The target is a bacterial PilZ domain-containing protein: MNTTLLPPERRRNSRIPLVISVRERSASGVVMCVATDISESGMALKRASDSMAPSPVILEFSLPGIEGLVRVTARFIRQIQTASVQLGAVRFDSVPESLNGWLAQCGHSPMT

The starting antibody Fv, numbered sequentially along each chain: VH: EVQLVQSGAELKKPGESLKISCKASGYSFTSYVIVWVRQMPGEGLEWMGSIYPSNSKPRYSLSFEGRVTFSVDKSTTTAYLQWSSLKVSDSAIYYCARAQIGDNQGIIYDPWGQGTLVTVSS VL: DIVMTQSPSSLSASVGDRVTITCRASQSIDRFLNWYQQKPGKAPKVLIYAASSLQSGIPSRFSGSGSGSHFTLTISSLQPEDFATYYCQETYSVPNITFGQGTKVEIK

The two are predicted to dock like this:
Amino acid sequence: MNTTLLPPERRRNSRIPLVISVRERSASGVVMCVATDISESGMALKRASDSMAPSPVILEFSLPGIEGLVRVTARFIRQIQTASVQLGAVRFDSVPESLNGWLAQCGHSPMT
Amino acid sequence: EVQLVQSGAELKKPGESLKISCKASGYSFTSYVIVWVRQMPGEGLEWMGSIYPSNSKPRYSLSFEGRVTFSVDKSTTTAYLQWSSLKVSDSAIYYCARAQIGDNQGIIYDPWGQGTLVTVSS
Amino acid sequence: DIVMTQSPSSLSASVGDRVTITCRASQSIDRFLNWYQQKPGKAPKVLIYAASSLQSGIPSRFSGSGSGSHFTLTISSLQPEDFATYYCQETYSVPNITFGQGTKVEIK
């Protein structure tokens, strides 16, 4: 094992660049989004909507290596309308164990 | 205390207009969707549609599109349901409710208003 | 589009009985299923959400189970105050949400 590897907690906080489709579910309907990154605490979204999202929302998405949909409750910490898209940053309320496991593998050091 | 308080019972004739209200208190009005539900005498619950106060955007059930109008007044934290021309078949109890998300990613209606009885008779 | 069918339409039971009400969806709705109780002259109130999560303040004799297209509400020991009509509700097809037709529970 390489003992010069960085501590797991630092790697766990890193944003992972990722382009995936995300369904944003609420009582007002489903908004299709594209995630541009993901971390243990949240996600950056390009939203196919010109309206502010309710908060919280349910996010649904698939990840490589996980069977079925991942679902997480999230709250927007920022929503910004640009000329062409609406951008959002969300914080997860509670992170499913499957997502935590997946994130740990992406930041994996062989001996943590 | 989170509450939805609806306007009182209405007795109307066919062809008349009507606007009933649902006053919200105890929470951030613009953060939650308001839904409208009809219950005809002796029958079950029927979703009429919803409105999101943040953008005032309504959504209607196919059965109600073109028949009713939803609106909100953010300054009074009040949602409205209105008809331009009532029919006898509009006689029912009308509920408003707040939609929220529970801990386990469930969408729930809580709380409900007490209901508004609308009677349309010639 | 989603048709929610409850069974039975009505039932009579004695205090202390175990009561089971079923709700079937015309397509899979995952676990997006709620149960409501409505007493005469009152607004409905939520008992169970997300198929099996008990709402705060609801007695533990109420439980829900199921996923996909078949769901049950169980009252483990029926009490006199449980005389009511019970409705299931899917929340999968947002914003267009569907209620079941209701089940009336009468206590002998």
């Amino acid at each position: 094992m390489n003992t010069t590897l960085l501590p797991p907690e630092r790697r766990r906080n890193s944003r992972i660049p990722l382009v995936i489709s995300v369904r944003e579910r609420s009582a007002s309907g489903v908004v299709m989004c594209v995630a541009t990154d993901i971390s243990e605490s949240g996600m950056a979204l390009k939203r196919a909507s010109d309206s502010m999202a309710p908060s919280p929302v349910i996010l649904e998405f698939s990840l490589p290596g996980i069977e079925g949909l991942v679902r997480v409750t999230a709250r927007f910490i920022r929503q910004i309308q640009t000329a062409s898209v609406q951008l959002g940053a969300v914080r997860f309320d509670s992170v499913p164990e499957s997502l935590n496991g997946w994130l740990a593998q992406c930041g994996h050091s062989p001996m943590t | 205390e989170v509450q939805l308080v609806q306007s009182g019972a209405e007795l109307k004739k066919p062809g008349e207009s009507l606007k009933i209200s649902c006053k919200a208190s105890g929470y951030s009005f613009t953060s939650y969707v308001i839904v409208w539900v009809r219950q005809m005498p002796g029958e079950g619950l029927e979703w009429m549609g919803s409105i999101y106060p943040s953008n005032s955007k309504p959504r209607y059930s196919l059965s109600f599109e073109g028949r009713v109008t939803f609106s909100v007044d953010k300054s009074t934290t009040t949602a409205y349901l209105q008809w331009s021309s009532l029919k006898v078949s509009d006689s029912a109890i009308y509920y408003c409710a707040r939609a929220q998300i529970g801990d386990n990613q469930g969408i729930i209606y809580d709380p409900w208003g007490q209901g508004t009885l609308v009677t349309v008779s010639s | 589009d989603i048709v929610m069918t409850q069974s039975p339409s009505s039932l009579s039971a004695s205090v202390g009985d175990r009561v089971t009400i079923t709700c079937r969806a015309s397509q899979s709705i995952d676990r997006f299923l709620n149960w409501y109780q409505q007493k005469p002259g009152k607004a409905p109130k939520v008992l169970i959400y997300a198929a099996s999560s008990l709402q705060s303040g609801i007695p533990s004799r109420f439980s829900g189970s199921g996923s996909g297209s078949h769901f049950t509400l169980t009252i483990s020991s029926l009490q006199p105050e449980d005389f009511a009509t019970y409705y299931c509700q899917e929340t999968y097809s947002v914003p267009n949400i569907t209620f079941g037709q209701g089940t009336k529970v009468e206590i002998k």

All structures and binding changes here are computed predictions, not laboratory measurements.

## Candidate 1

Heavy-chain I101 rests against target P56, V57 and I58, and light-chain P95 against target S28 and G29. Is heavy-chain I101M with light-chain P95L worth pursuing?

No, predicted binding is far worse, with no reliable pose. Isoleucine's branched shape or proline's rigidity may be needed.

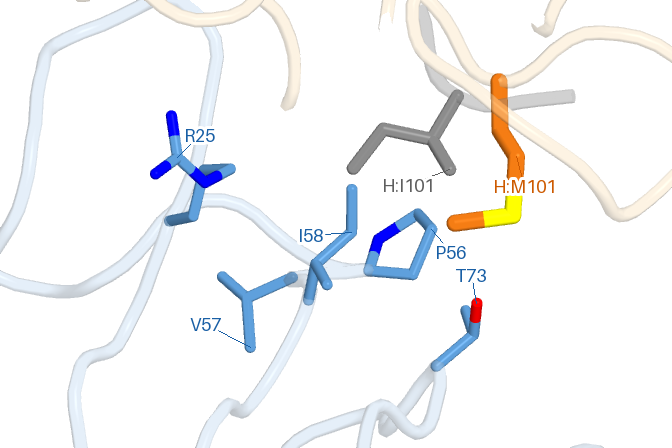
Heavy-chain I101M overlaid on the baseline pose near target P56, V57 and I58, with old side chain gray, new orange and target blue. The close-ups each come from a single predicted structure, whose polar contacts are dashed; the text follows the consensus of the predictions, so the two can differ.

## Candidate 2

Heavy-chain S50 grazes target A27, and heavy-chain Q105 touches target I58. Should I worry that S50M/Q105T might wreck binding?

No, predicted binding barely moves. M50 meets target S28 and T105 reaches target I58, R71, V72 and T73, but these extra contacts bring no net gain.

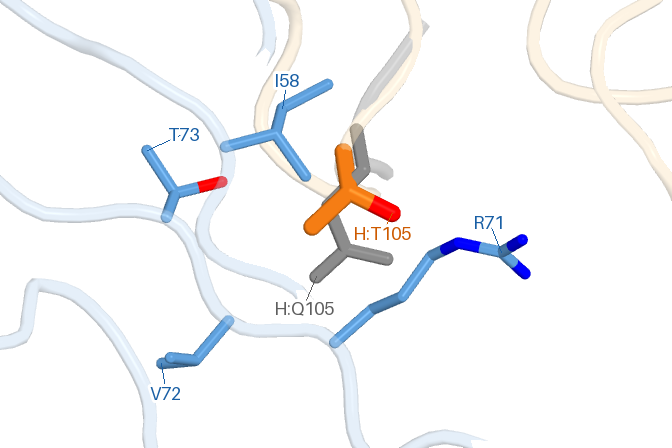
Heavy-chain Q105T with target I58, R71, V72 and T73.

## Candidate 3

Light-chain Y92 hydrogen-bonds through its backbone to target R25, while light-chain P95 lies against target S28 and G29. Is Y92Q/P95H favourable or unfavourable?

Unfavourable, the prediction says. Q92 bonds to target R23 and R25, but H95 makes no lasting contact. The pose shifts, and heavy-chain Y52 and N55 lose hydrogen bonds, which may outweigh the new ones.

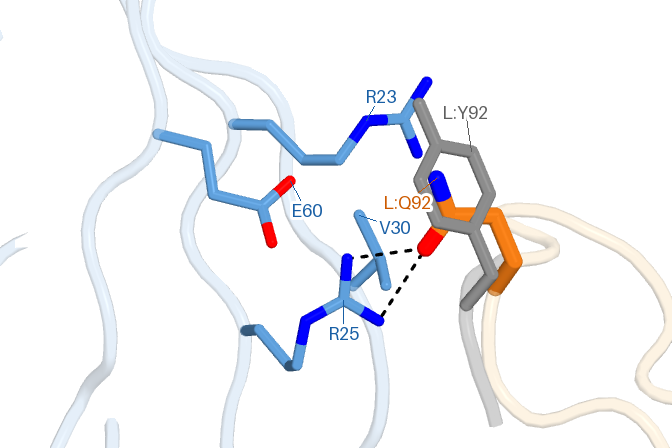
Light-chain Y92Q near target R23 and R25, with the old binder overlaid on the new pose.

## Candidate 4

Heavy-chain Y52 and N55 hydrogen-bond to target A53 and S51 respectively, heavy-chain R59 brushes target S28, and light-chain V94 touches target S26 and G29. Is heavy-chain Y52S/N55T/R59E with light-chain V94I worth it?

Probably not; predicted binding falls sharply and no dependable pose emerges. The cause cannot be assigned to any one substitution.

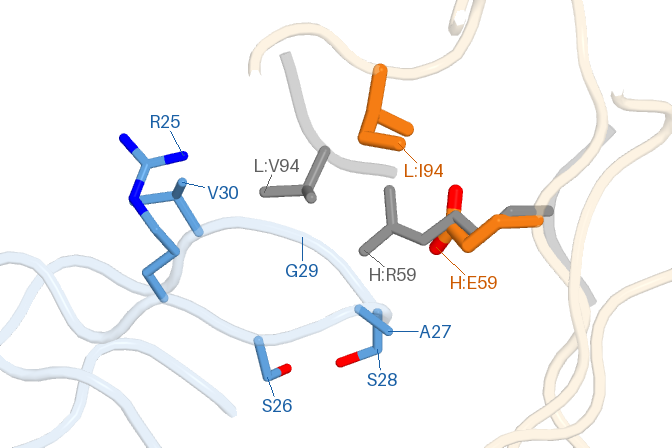
Light-chain V94I and heavy-chain R59E overlaid on the baseline pose beside target R25 to V30.

## Candidate 5

Heavy-chain G102 and D103, in CDR-H3, have no steady hold on the target. Does G102S/D103S compromise binding?

No, it is a predicted improvement and becomes the baseline. Neither serine makes steady contact, so contacts do not explain the gain. Replacing a flexible glycine or removing a charge might help the loop settle.

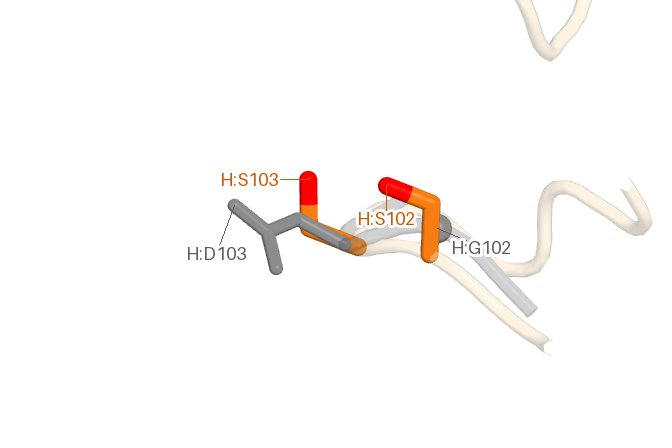
Heavy-chain G102S/D103S, with no target residue close enough to draw.

## Candidate 6

Heavy-chain Y52 rests on target A53 and P54 and bonds to the backbone of target M52 and A53; heavy-chain Q105 touches target I58. Is Y52D/Q105Y worth pursuing?

Not for binding, which is predicted to stay about level. D52 lets go of the target, while Y105 leans on and hydrogen-bonds to target R71. A loss and a gain may be cancelling.

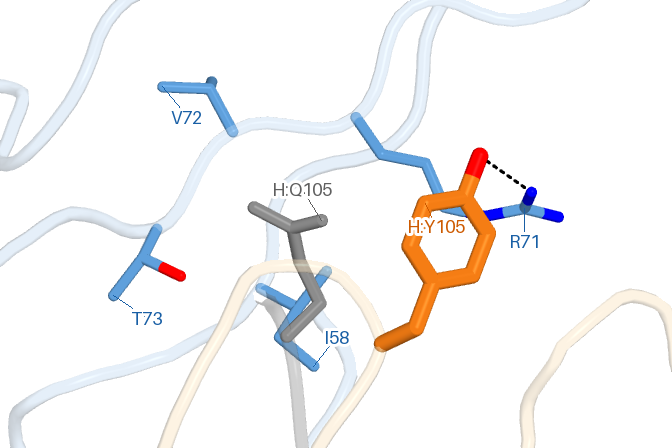
Heavy-chain Q105Y with target I58, R71, V72 and T73.

## Candidate 7

Heavy-chain K57 forms a salt bridge with target D50, and heavy-chain Q105 touches target I58. Light-chain F32 lies against target R25 and R71, and light-chain V94 against target S26 and G29. Could heavy-chain K57L/Q105H with light-chain F32D/V94T wreck binding?

No, predicted binding holds, though the pose shifts. L57 meets target M52, H105 adds target R25 and R71, and T94 only skims target V30. D32 forms salt bridges with both arginines, perhaps offset by repulsion from target E60 and the lost bridge to D50.

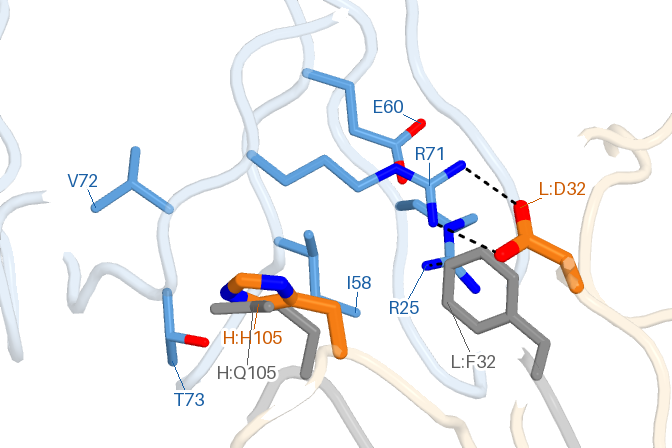
Heavy-chain Q105H and light-chain F32D with target R25, I58, E60 and R71.

## Candidate 8

Light-chain F32 sits against target R25 and R71, and light-chain V94 against target S26 and G29. Is F32S/V94Y favourable or unfavourable?

Strongly unfavourable in the prediction, which finds no reliable pose. Serine offers the arginines neither a ring nor a negative charge, and tyrosine may crowd the target loop.

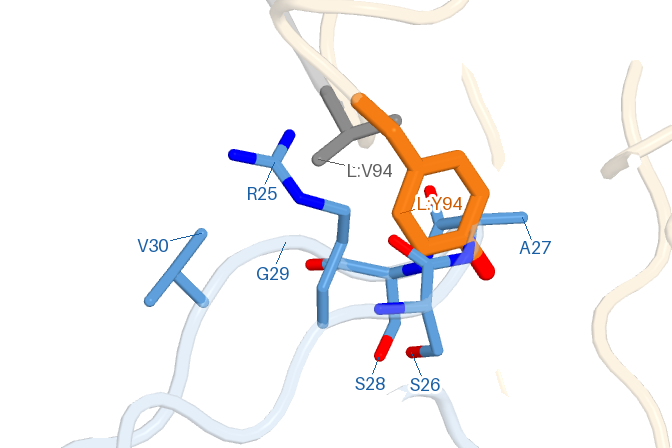
Light-chain V94Y overlaid on the baseline pose beside target R25 to V30.

## Candidate 9

Heavy-chain N55 hydrogen-bonds to target S51, and heavy-chain I101 covers target P56, V57 and I58. Is N55Q/I101Y worth a try?

Probably not; a steep fall in binding is predicted, with no trustworthy pose. As with I101M, this hydrophobic patch may suit isoleucine's shape better, though neither substitution is tested alone.

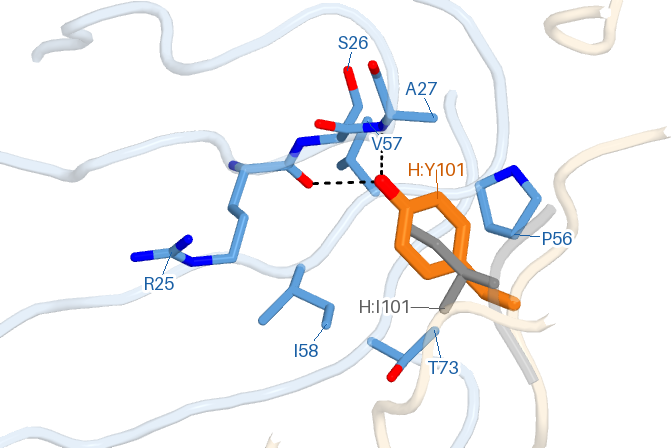
Heavy-chain I101Y near target P56, V57 and I58.

## Candidate 10

Heavy-chain N55 bonds to target S51, while heavy-chain I107 touches target R25, S26, A27 and I58. Does N55Y/I107Y compromise binding?

Yes, by a large predicted margin. Y55 hydrogen-bonds to target D50 and Y107 to the target R25 backbone, but heavy-chain positions 105 and 107 both lose target I58. The new bonds may not repay that hydrophobic contact.

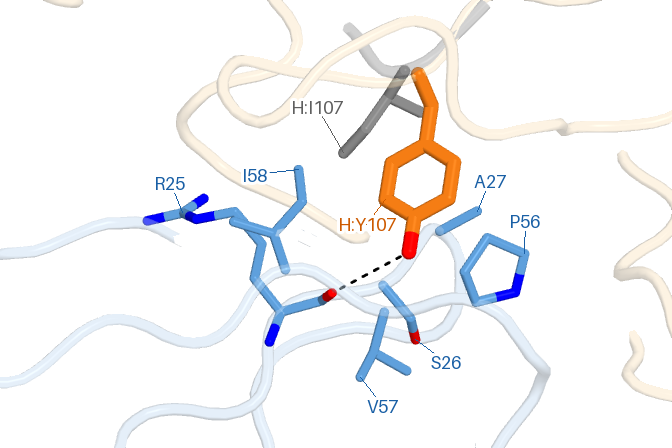
Heavy-chain I107Y with target R25, S26, A27 and I58.

## Candidate 11

Light-chain Y92 makes a backbone hydrogen bond to target R25, and light-chain P95 meets target S28 and G29. Is Y92F/P95R worth pursuing?

No, it is predicted to bind far worse. F92 keeps the bond and also leans on R25, but R95 finds no stable partner, and the pose shifts. Losing proline is the likelier cause.

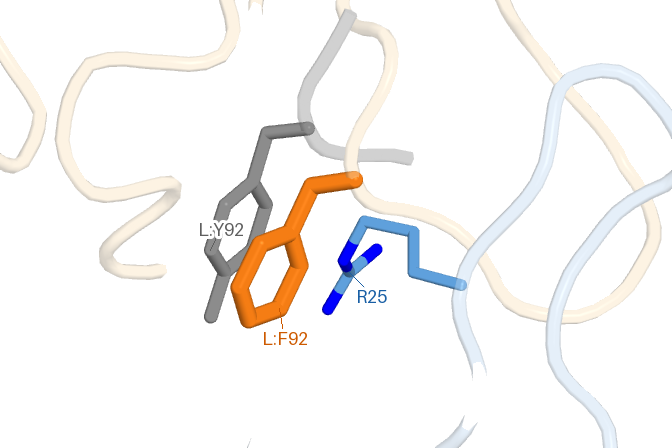
Light-chain Y92F beside target R25.

## Candidate 12

Heavy-chain V33 touches target A27 and S28, and heavy-chain N55 hydrogen-bonds to target S51. Should I worry about V33T/N55D?

No, it is predicted to leave binding about the same. T33 keeps A27 and hydrogen-bonds to S28, while D55 keeps the S51 bond. Both resemble the old residues in shape, which probably preserves the fit.

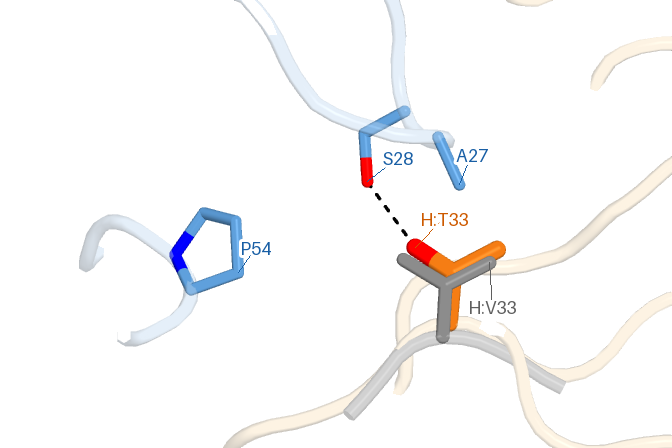
Heavy-chain V33T with target A27, S28 and P54.

## Candidate 13

Heavy-chain N55 bonds to target S51, and heavy-chain Q105 touches only target I58. Is N55D/Q105F favourable or unfavourable?

Favourable in the prediction, making this the baseline. D55 now bonds to the target M52 backbone, and F105 spreads over target I58, R71 and V72. Since N55D brings no gain alongside V33T, the ring is the likelier contributor, plausibly by covering nonpolar surface.

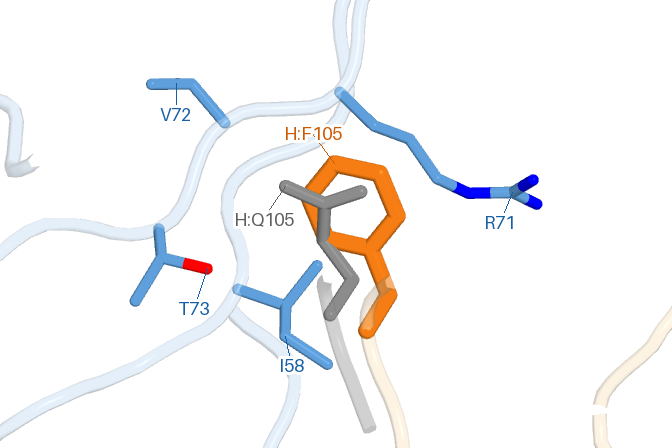
Heavy-chain Q105F with target I58, R71, V72 and T73.

## Candidate 14

Heavy-chain S31 grazes target P54 and S55, and heavy-chain S54 grazes target M52. Heavy-chain Q100 and light-chain S53 make no steady contact. Is heavy-chain S31T/S54G/Q100V with light-chain S53T worth it?

Probably, yes. A gain is predicted, and all four are carried forward. T31 nestles against target S55 with a backbone-to-backbone hydrogen bond. That may explain the gain, although the other three, which lack steady contacts, could act indirectly.

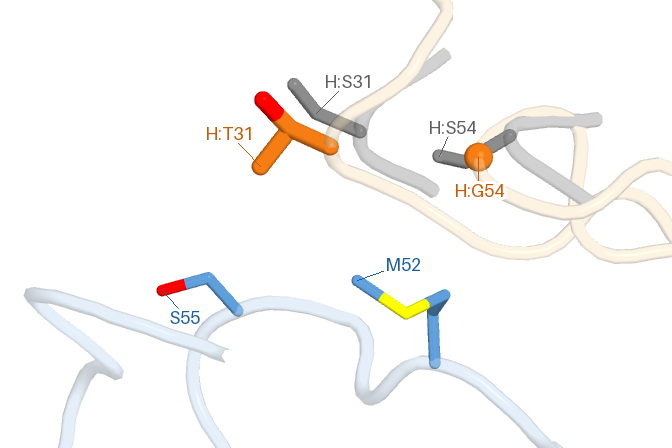
Heavy-chain S31T/S54G with target M52 and S55.

## Candidate 15

Heavy-chain Y52 lies along target M52, A53 and P54, bonding to the A53 backbone, and heavy-chain F105 covers target I58, R71, V72 and T73. Does Y52W/F105A compromise binding?

Yes, severely in the prediction. W52 stays in contact but lacks the bond, A105 keeps only I58 and R71, and heavy-chain T31 and D55 lose their hydrogen bonds. Tryptophan may displace its neighbours while alanine covers too little.

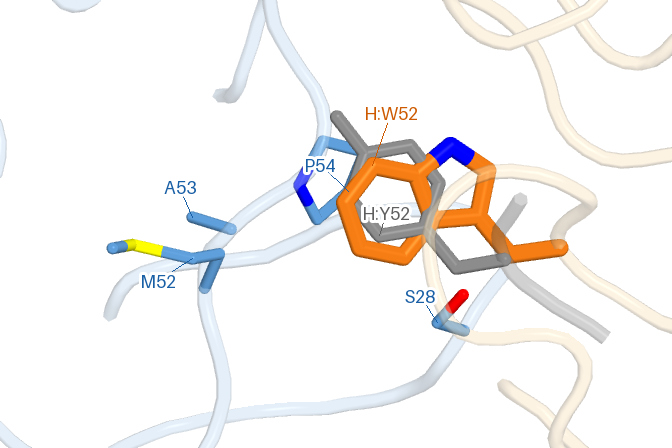
Heavy-chain Y52W with target M52, A53 and P54.

## Candidate 16

Heavy-chain S102 skims target T73, and light-chain P95 rests on target S28 and G29. Is heavy-chain S102L with light-chain P95K worth pursuing?

No, predicted binding is worse. Neither new residue holds the target, and light-chain V94 loses target S26 and G29, suggesting that proline also positions its neighbour.

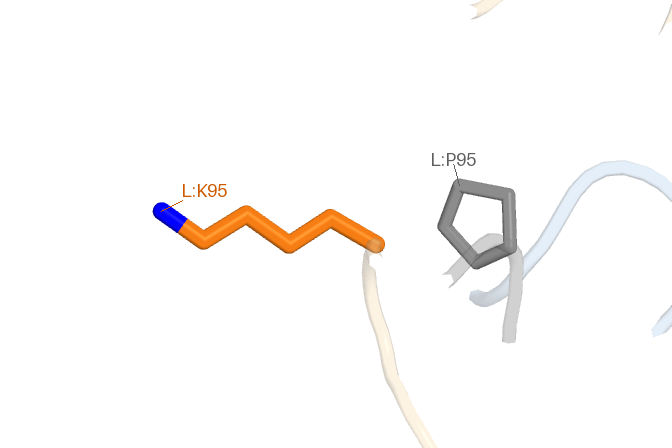
Light-chain P95K, with the old binder overlaid on the new pose and no target residue close enough to draw.

## What does this target want?

The best design is candidate 14, with heavy-chain S31T/S54G/N55D/Q100V/G102S/D103S/Q105F and light-chain S53T. It has a confidently modelled interface and is predicted to bind far better than the start.

Its sequence: VH: EVQLVQSGAELKKPGESLKISCKASGYSFTTYVIVWVRQMPGEGLEWMGSIYPGDSKPRYSLSFEGRVTFSVDKSTTTAYLQWSSLKVSDSAIYYCARAVISSNFGIIYDPWGQGTLVTVSS VL: DIVMTQSPSSLSASVGDRVTITCRASQSIDRFLNWYQQKPGKAPKVLIYAASTLQSGIPSRFSGSGSGSHFTLTISSLQPEDFATYYCQETYSVPNITFGQGTKVEIK

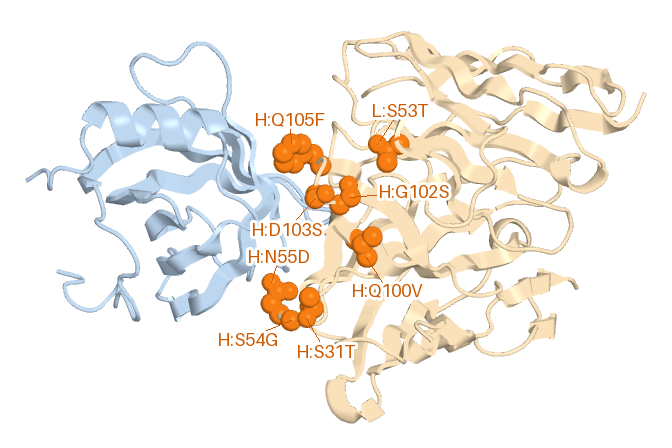
The final complex, with target pale blue, binder pale orange and side chains that differ from the start as orange spheres.

The predictions favour hydrophobic cover around target I58: isoleucines at heavy-chain 101 and 107, and phenylalanine at heavy-chain 105 reaching target R71 to T73. Along target D50 to S55, they favour polar partners: heavy-chain K57 for the salt bridge, and heavy-chain T31, Y52 and D55 for bonds to the target backbone. Serines suit heavy-chain 102 and 103.

Target R25 and R71 are met by light-chain F32's ring, with light-chain D30 pairing with R71 and the light-chain Y92 backbone bonding to R25. The target's S26 to G29 loop appears to prefer compact partners, notably light-chain V94 and P95.

The predictions argue against replacing light-chain P95 or heavy-chain I101, putting tyrosine at heavy-chain 107 or light-chain 94, and shrinking heavy-chain F105 to alanine. Each of these warnings comes from combined substitutions, so individual blame remains an inference.